# Swaps in an antibody Fv against a DUF952 protein

The starting design was an antibody Fv modelled against a DUF952 domain-containing protein from Chloroflexota. All structures and binding effects described here were computed, not measured.

Target sequence: MEGSKGYTNMATIFHIAPKDKWKRSSSRGQYTEESLQSEGFIHCSTAEQVVDTANKHFKGQSGLVLLKIDTSDIVSVIAYEANRDSGETYPHIFGPINHDAIKEVIEFPASSDGTFSLPSTLET

Starting design: VH: QVQLKESGPGLVAPSQSLSITCTVSGFSLNIPFINWIRQPPGKGLEWLGMIVGFDVKRYNSALKSRLSITKDNSKSQVFLKMNSLQTDDTARYYCARQELINNILNGFAYWGQGTLVTVSA VL: DIQMTQTTSSLSASLGDRVTISCRASHDLKKKLNWYQQKPDGTLKLLIYYASNLESGVPSRFSGSGSGTDYSLTISNLEQEDVATYFCQQGFDSSATFGGGTKLEIK

Predicted starting complex, target first:
């Protein structure tokens, strides 16, 4: 058993995406975001982070899906980095997300008050 | 054996551009984070920016408008360009490989020897 | 931006001493703090990563400690080869900010 004991290693991560953008990516075999150009990475969340991220940045929005990503199948580099505003560490993908790594696309509707909760398929 | 070596112009006039090459050996540039750091004479270390993966880059926010980092994987080279040089850009410039341990960025474990660049009329 | 402070800019000690170099961050680094040694010729070497992990090939007389905003590098049984400047560096976010350095001299 090797490696550092002071960090979180997550096999599954999530990206909150507009459903239409996800659908348009199918012809290209990979998913990209404007953040690759403006920030240098695609924002992702662990299962424990995704609801808080949604309520902070996506409240009231419709037409969203969760892209469930298997980190072992992704081609682009993943690194866990601190969010400057909250100080919490989040997974960042430094490049496109190959469709082979996206194992499930989950509907992510807001409740009537505009807030989000964890989809029942992810409750374990 | 992992090695990095910087090569640069030595002397540059103010208002001109700086170009420095980091030549690497013993590893592929496809995955590692390559960083640029400088040190003015008698002063501390200042991070300039990094490049990783296909073409993902980040820069020191105070210097962002003057910096460009690129690479050529086939030549095992990373390039730093800095525009609009002034005398306070005189420094030793280093390239370094940042380690990624279990998807967590860690320290700069491998450094080049650095190359001195003097900005003077 | 995260600020890194090493309040002691230079330190003088005797061979065999135990010395401690301090580093303070403006933000909780979650132990994502690294230490480097810069020899007088300008050569840089990673000593400690993730606050307390000793890099391969670094003598065991070096150790790191701390959490939150306060971190320390300790050199036990000081040797002549330890004459250098020591820098802390935050690895918490992608900006890689360094402390100002602490120059260690013998005598």
């Amino acid at each position: 058993m090797e490696g550092s004991k002071g960090y979180t290693n997550m096999a599954t991560i999530f990206h909150i995406a507009p459903k239409d953008k996800w659908k348009r990516s199918s012809s290209r075999g990979q998913y990209t975001e404007e953040s690759l150009q403006s920030e240098g990475f695609i924002h992702c969340s662990t299962a424990e982070q995704v609801v808080d991220t949604a309520n902070k940045h996506f409240k009231g929005q419709s037409g969203l899906v969760l892209l469930k990503i298997d980190t072992s199948d992704i081609v682009s580099v993943i690194a866990y980095e601190a969010n400057r505003d909250s100080g919490e560490t989040y997974p960042h993908i430094f490049g496109p997300i190959n469709h082979d790594a996206i194992k499930e696309v989950i509907e992510f509707p807001a409740s009537s008050d505009g807030t989000f909760s964890l989809p029942s398929t992810l409750e374990t | 054996q992992v090695q990095l070596k910087e090569s640069g112009p030595g002397l540059v006039a103010p208002s001109q551009s700086l170009s420095i090459t980091c030549t690497v050996s013993g590893f592929s540039l496809n995955i590692p984070f390559i960083n640029w750091i400088r040190q003015p004479p008698g002063k501390g270390l200042e991070w300039l920016g990094m490049i990783v993966g296909f073409d993902v880059k980040r820069y020191n926010s105070a210097l962002k408008s003057r910096l460009s980092i690129t690479k050529d994987n086939s030549k095992s080279q990373v390039f730093l360009k800095m525009n609009s040089l002034q005398t306070d850009d005189t420094a030793r410039y280093y390239c370094a490989r940042q380690e990624l341990i279990n998807n967590i960025l860690n320290g700069f474990a491998y450094w080049g020897q650095g190359t001195l660049v003097t900005v003077s009329a | 931006d995260i600020q890194m402070t090493q309040t002691t800019s230079s330190l003088s000690a005797s061979l065999g001493d135990r010395v401690t170099i301090s580093c303070r961050a403006s933000h909780d680094l979650k132990k994502k703090l690294n230490w480097y040694q810069q020899k007088p010729d300008g050569t840089l070497k990673l000593l400690i990563y993730y606050a307390s992990n000793l890099e391969s090939g670094v003598p065991s007389r070096f150790s790191g400690s701390g959490s939150g905003t306060d971190y320390s590098l300790t050199i036990s049984n000081l040797e002549q080869e330890d004459v250098a400047t020591y820098f802390c560096q935050q690895g918490f976010d992608s900006s890689a900010t360094f402390g100002g350095g602490t120059k260690l001299e013998i005598k």

Binder residues carry H: for the heavy chain or L: for the light chain, and target residues have no prefix. Numbering is sequential along each chain rather than by an antibody scheme.

At the start, H:Phe33, H:Met50, H:Val52, H:Val56 and H:Arg58 gathered around target Phe94, with H:Arg58 also forming a salt bridge to Glu81. CDR-H3 lay along the target strand from Ile78 to Glu81, and L:Phe92 met the loop beyond it at Ala82 and Gly87. This design was the first reference, meaning the best design so far, on which each variant was built.

## Variant 1: L:Ser94Thr

The predicted outcome for L:Ser94Thr was a looser binder than the reference. The CDR-L3 serine had only grazed Glu81, and with threonine the complex could not be placed reliably. The added methyl may have crowded the site, though so light a contact explained little.

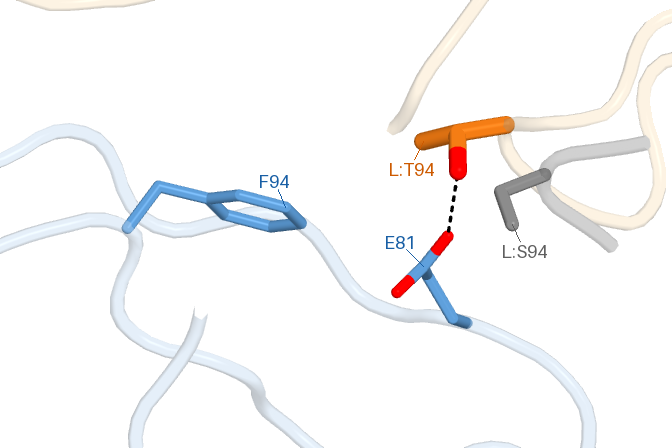
L:Ser94Thr near Glu81 and Phe94, with the old side chain gray, the new one orange and target residues blue. Here and below, any dashes link polar atoms that lie close in one sampled model; the text goes by what most predictions agree on, which may be fewer bonds.

## Variant 2: H:Ile104Lys

Set against the reference, H:Ile104Lys was inferior in predicted binding. The CDR-H3 isoleucine had brushed Tyr80, whereas lysine gave no dependable pose. A flexible, charged side chain perhaps suited this part of the loop poorly.

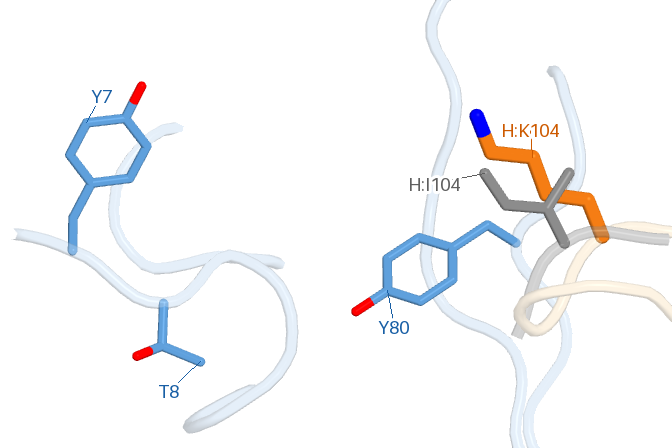
H:Ile104Lys with target Tyr7, Thr8 and Tyr80.

## Variant 3: H:Arg58Phe

The H:Arg58Phe variant was predicted to bind far less strongly. The CDR-H2 arginine had rested against Phe41 and Phe94 while pairing with Glu81. Phenylalanine could offer aromatic packing but no salt bridge, which may explain why no convincing pose emerged.

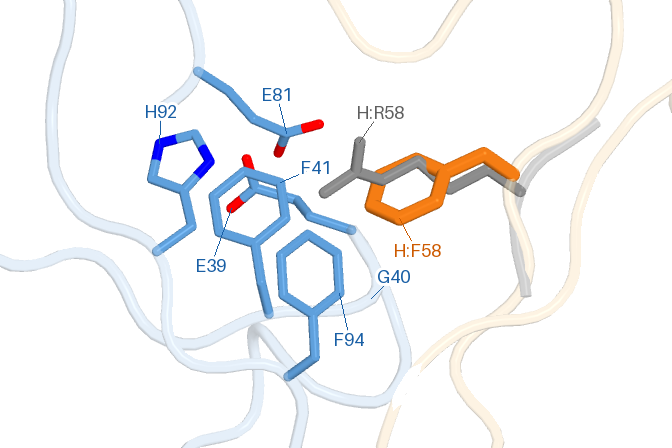
H:Arg58Phe laid onto the earlier design's pose, with target Phe41, Glu81 and Phe94.

## Variant 4: H:Arg58Lys + H:Ile104Leu

With H:Arg58Lys + H:Ile104Leu present, modelled binding appeared diminished, and the pose was uncertain. Lysine kept the charge but lacked the flat guanidinium group that suits both carboxylates and aromatic rings. Leucine altered the branching beside Tyr80, so either swap could have been responsible.

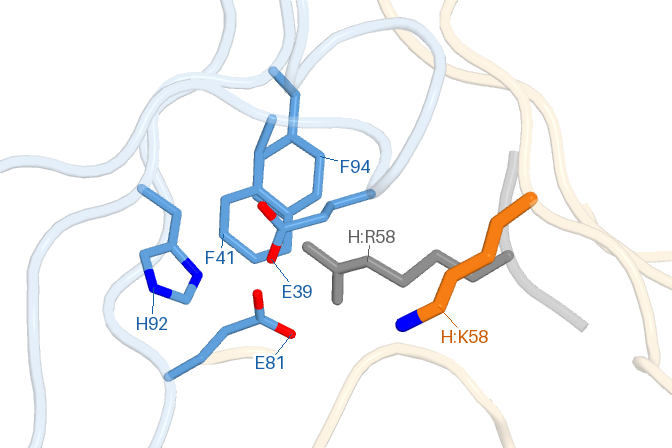
H:Arg58Lys with target Phe41, Glu81 and Phe94.

## Variant 5: H:Val52Thr

Under H:Val52Thr, the interface was predicted to become far stronger. The CDR-H2 valine had touched Val77 and Phe94, while threonine kept only Phe94, and the pose shifted. H:Phe54 settled against Phe94 and Gly95, and H:Leu100 moved from Ala79 to Val77. H:Val56 left Phe94, and H:Asn103 lost its side-chain hydrogen bond to the Ile78 backbone.

Threonine replaces one methyl of valine with a hydroxyl. That hydroxyl showed no hydrogen bond to the target, so the gain plausibly came from the reseating of the loops. This variant became the reference.

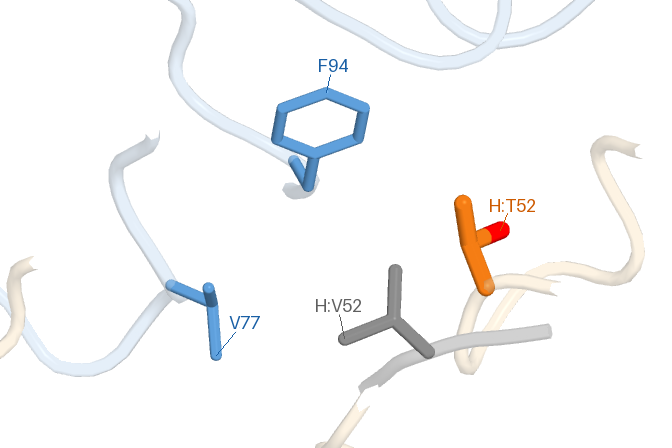
H:Val52Thr with target Val77 and Phe94.

## Variant 6: L:Lys30His

For L:Lys30His, the computed outcome was a far looser binder. The CDR-L1 lysine had skimmed Gly87 and Glu88, and histidine skimmed only Gly87. H:Phe54 also lost Phe94, and L:Phe92 lost Glu88. A long, positive side chain may have suited this acidic loop better than a mostly neutral ring.

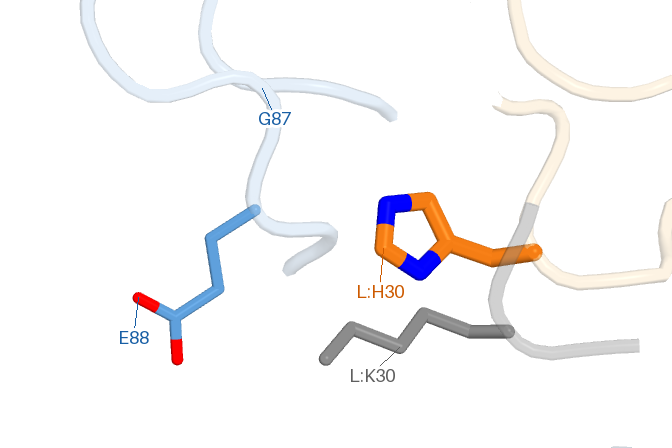
L:Lys30His with target Gly87 and Glu88.

## Variant 7: H:Phe54Ile + H:Leu105Asp

Compared with the reference, H:Phe54Ile + H:Leu105Asp showed far inferior predicted binding. H:Ile54 touched Leu36 in place of Phe94 and Gly95. H:Asp105 kept the backbone hydrogen bond with Ile78 but lost leucine's packing against Val77 and Ala79. Elsewhere, L:Lys32 gained Tyr80, while H:Asn103 lost its bond to Thr71 and L:Phe92 left Glu88. Putting a charge on a nonpolar patch was probably costly, although neither swap was tested alone.

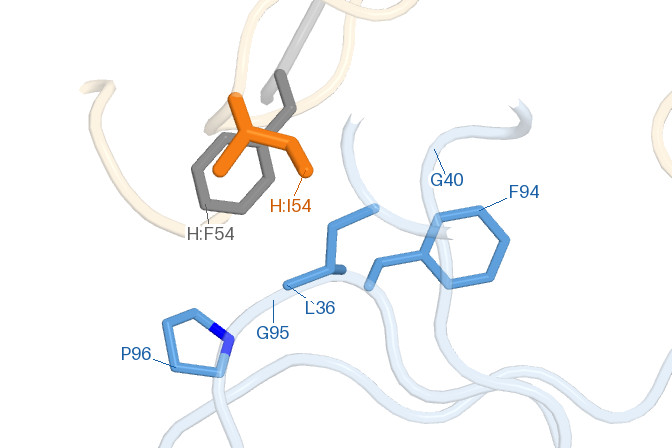
H:Phe54Ile with target Leu36, Phe94 and Gly95.

## Variant 8: H:Phe33Asp + H:Phe54Ile

The H:Phe33Asp + H:Phe54Ile variant was expected to bind far less strongly, and it had no trustworthy pose. H:Phe33 in CDR-H1 had covered Val77 and Phe94, and H:Phe54 had covered Phe94 and Gly95. Removing both rings while adding a carboxylate likely broke up this hydrophobic cluster.

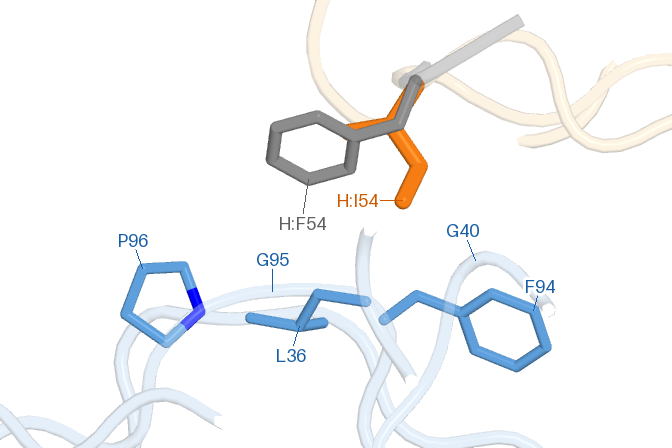
H:Phe54Ile laid onto the earlier design's pose, with target Leu36, Phe94 and Gly95.

## Variant 9: H:Ile31Val + H:Phe54Met

In the presence of H:Ile31Val + H:Phe54Met, computed binding appeared greatly diminished, with no settled pose. Valine shortened a side chain that had just reached Val77, and methionine replaced the ring against Phe94 and Gly95. Both swaps stayed nonpolar, suggesting that shape mattered at one or both sites.

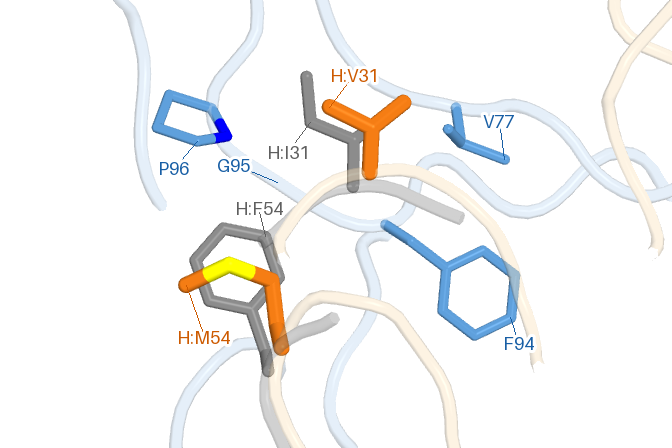
H:Ile31Val + H:Phe54Met laid onto the earlier design's pose, with target Val77, Phe94 and Gly95.

## Variant 10: L:Phe92Met + L:Asp93Ser

Under L:Phe92Met + L:Asp93Ser, the modelled interface became stronger. In CDR-L3, methionine kept the backbone hydrogen bond with Ala82 and the packing against Ala82 and Thr89, but gave up Gly87 and Glu88. L:Ser93 lightly touched Glu81, where aspartate had brushed Ala82. Its neighbour L:Ser94 gained backbone and side-chain hydrogen bonds to Glu81, while H:Thr52 left Phe94.

Removing a negative charge may have let the loop approach Glu81, but the two swaps' effects could not be separated. Both were carried into the new reference.

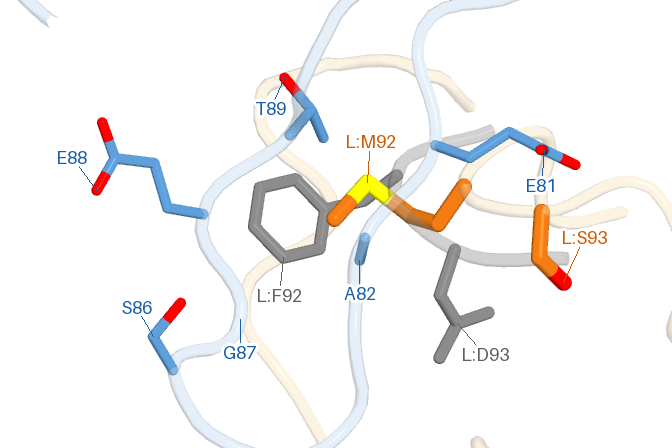
L:Phe92Met + L:Asp93Ser with target Glu81, Ala82, Gly87, Glu88 and Thr89.

## Variant 11: H:Asn103Gln

The prediction for H:Asn103Gln was a far looser binder. The CDR-H3 asparagine had hydrogen-bonded to the backbones of Thr71 and Ile74, with its own backbone paired to Ile78. In a shifted pose, glutamine instead met Thr53, Asn83 and Tyr90, while H:Phe54 lost Gly95 and L:Lys32 lost Thr89. One extra methylene apparently spoiled a closely spaced set of hydrogen bonds.

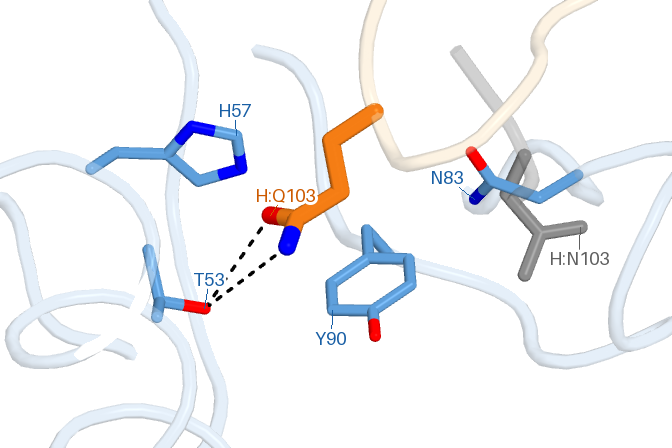
H:Asn103Gln with the old binder laid onto the new pose, beside target Thr53, Asn83 and Tyr90.

## Variant 12: H:Arg58Lys + H:Asn102Gln

Against the reference, H:Arg58Lys + H:Asn102Gln was far inferior in computed binding and could not be placed with confidence. In this reference, H:Arg58 only grazed Glu39 and Phe41, and H:Asn102 only grazed Tyr7 and Thr71. These faint contacts did not account for so large a loss.

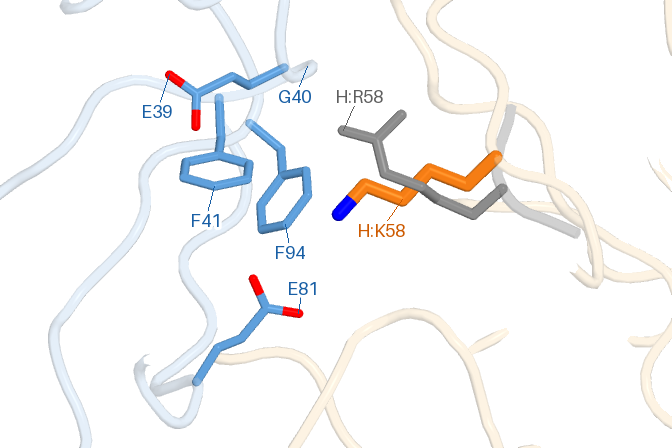
H:Arg58Lys with target Glu39, Phe41, Glu81 and Phe94.

## Variant 13: H:Asn106Lys

The H:Asn106Lys variant was predicted to bind much less strongly, and no reliable pose was found. This CDR-H3 asparagine had made no consistent target contact, so lost contacts offered no explanation. The added length and charge may have disturbed the loop.

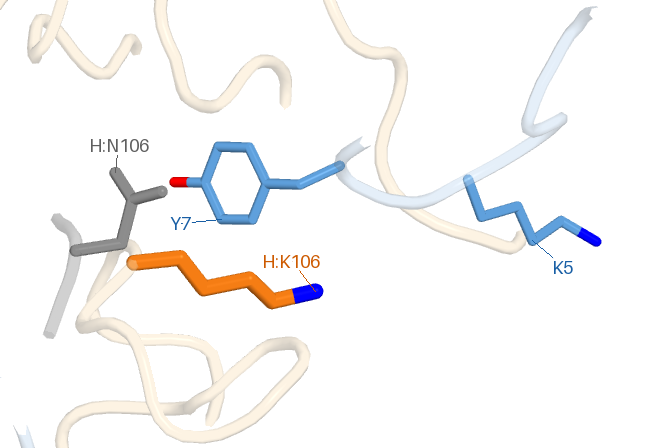
H:Asn106Lys with target Lys5 and Tyr7.

## Variant 14: H:Val56Ala

With H:Val56Ala present, predicted binding appeared enhanced. Alanine sat against Gly40 as valine had, and the framework residue L:Tyr49 gained contact with Tyr7. A smaller CDR-H2 side chain may have eased the fit against the target's loop. This variant became the reference.

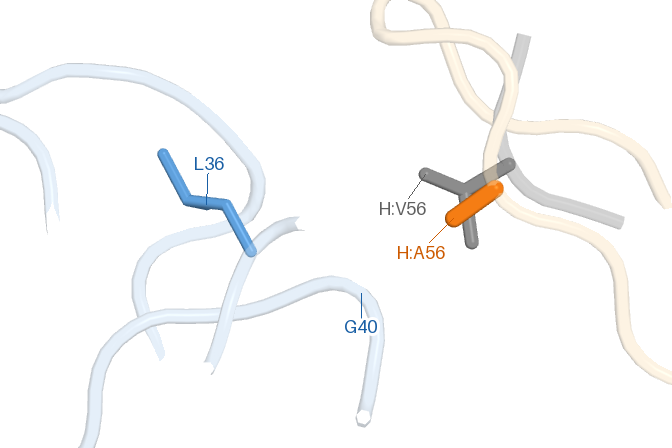
H:Val56Ala with target Leu36 and Gly40.

## Variant 15: L:Lys30His

Under L:Lys30His, now made on the updated reference, the computed interface became far weaker. Lysine had rested against Gly87, whereas histidine only brushed Thr89, and L:Tyr49 lost Tyr7. The same result on two backgrounds suggested that lysine's reach or charge mattered here.

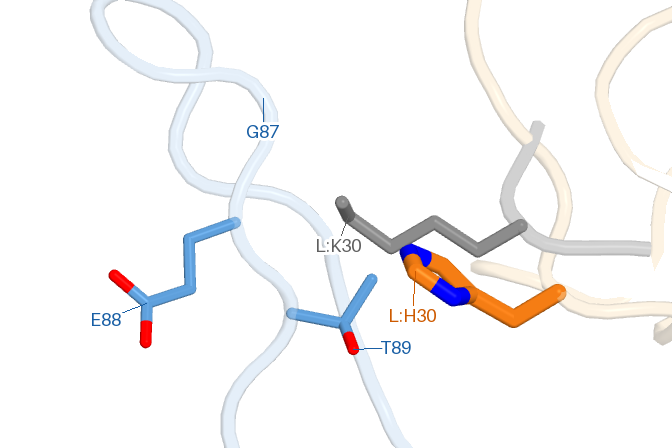
L:Lys30His with target Gly87, Glu88 and Thr89.

## Variant 16: H:Pro32Ala

For H:Pro32Ala, the modelled outcome was a far looser binder. The CDR-H1 proline had lightly touched Val77, and alanine made no lasting contact. L:Ser94 also lost its side-chain hydrogen bond to Glu81. Proline restricts the backbone, so it may have held neighbouring H:Phe33 in position.

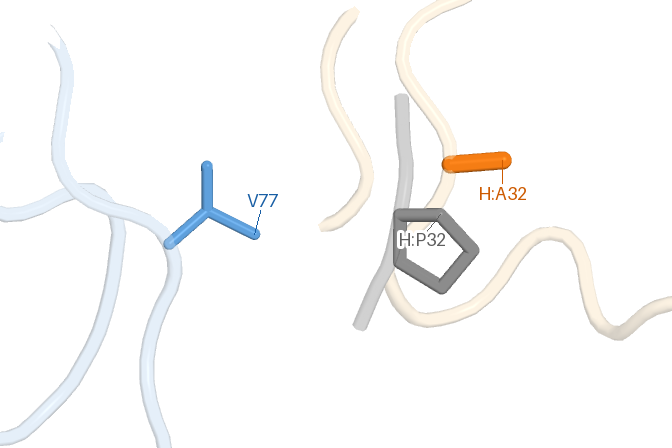
H:Pro32Ala with target Val77.

## The resulting design

The best design was variant 14, which carried H:Val52Thr + H:Val56Ala + L:Phe92Met + L:Asp93Ser. It was predicted to bind far better than the start, through a confidently modelled interface.

Final design: VH: QVQLKESGPGLVAPSQSLSITCTVSGFSLNIPFINWIRQPPGKGLEWLGMITGFDAKRYNSALKSRLSITKDNSKSQVFLKMNSLQTDDTARYYCARQELINNILNGFAYWGQGTLVTVSA VL: DIQMTQTTSSLSASLGDRVTISCRASHDLKKKLNWYQQKPDGTLKLLIYYASNLESGVPSRFSGSGSGTDYSLTISNLEQEDVATYFCQQGMSSSATFGGGTKLEIK

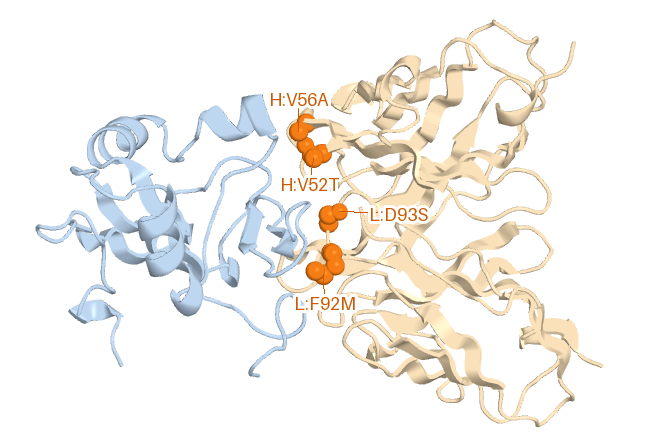
The whole final complex, with the target pale blue, the binder pale orange and side chains that differ from the start as orange spheres.

## What this target wants from a binder

The predictions favored nonpolar cover over Val77, Ala79 and the Phe94 loop. In the final model, aromatic H:Phe33 lay on Val77 and Phe94, and H:Phe54 lay on Leu36, Gly95 and Pro96. Aliphatic H:Leu100 and H:Leu105 shared Val77, with the latter also reaching Ala79.

Along the target strand, they favored precisely sized polar groups. H:Asn103 bonded to the Ile74 backbone and, like H:Leu105, paired its own backbone with Ile78. Glu81 took a salt bridge from H:Arg58 and hydrogen bonds from L:Ser94, beside neutral L:Ser93 and flexible L:Met92. H:Ile104 and L:Lys32 met Tyr80, while H:Asn106, L:Tyr49 and L:Tyr50 surrounded Tyr7.

Around these contacts, the predictions preferred small H:Thr52 and H:Ala56, rigid H:Pro32 and long, positive L:Lys30. They disfavored lysine in place of H:Ile104 or H:Asn106, enlargement of H:Asn103 or L:Ser94, and every variant that replaced H:Arg58. Variants that put aspartate on the nonpolar patch or removed the H:Phe54 ring also fared poorly, although that evidence came only from paired swaps.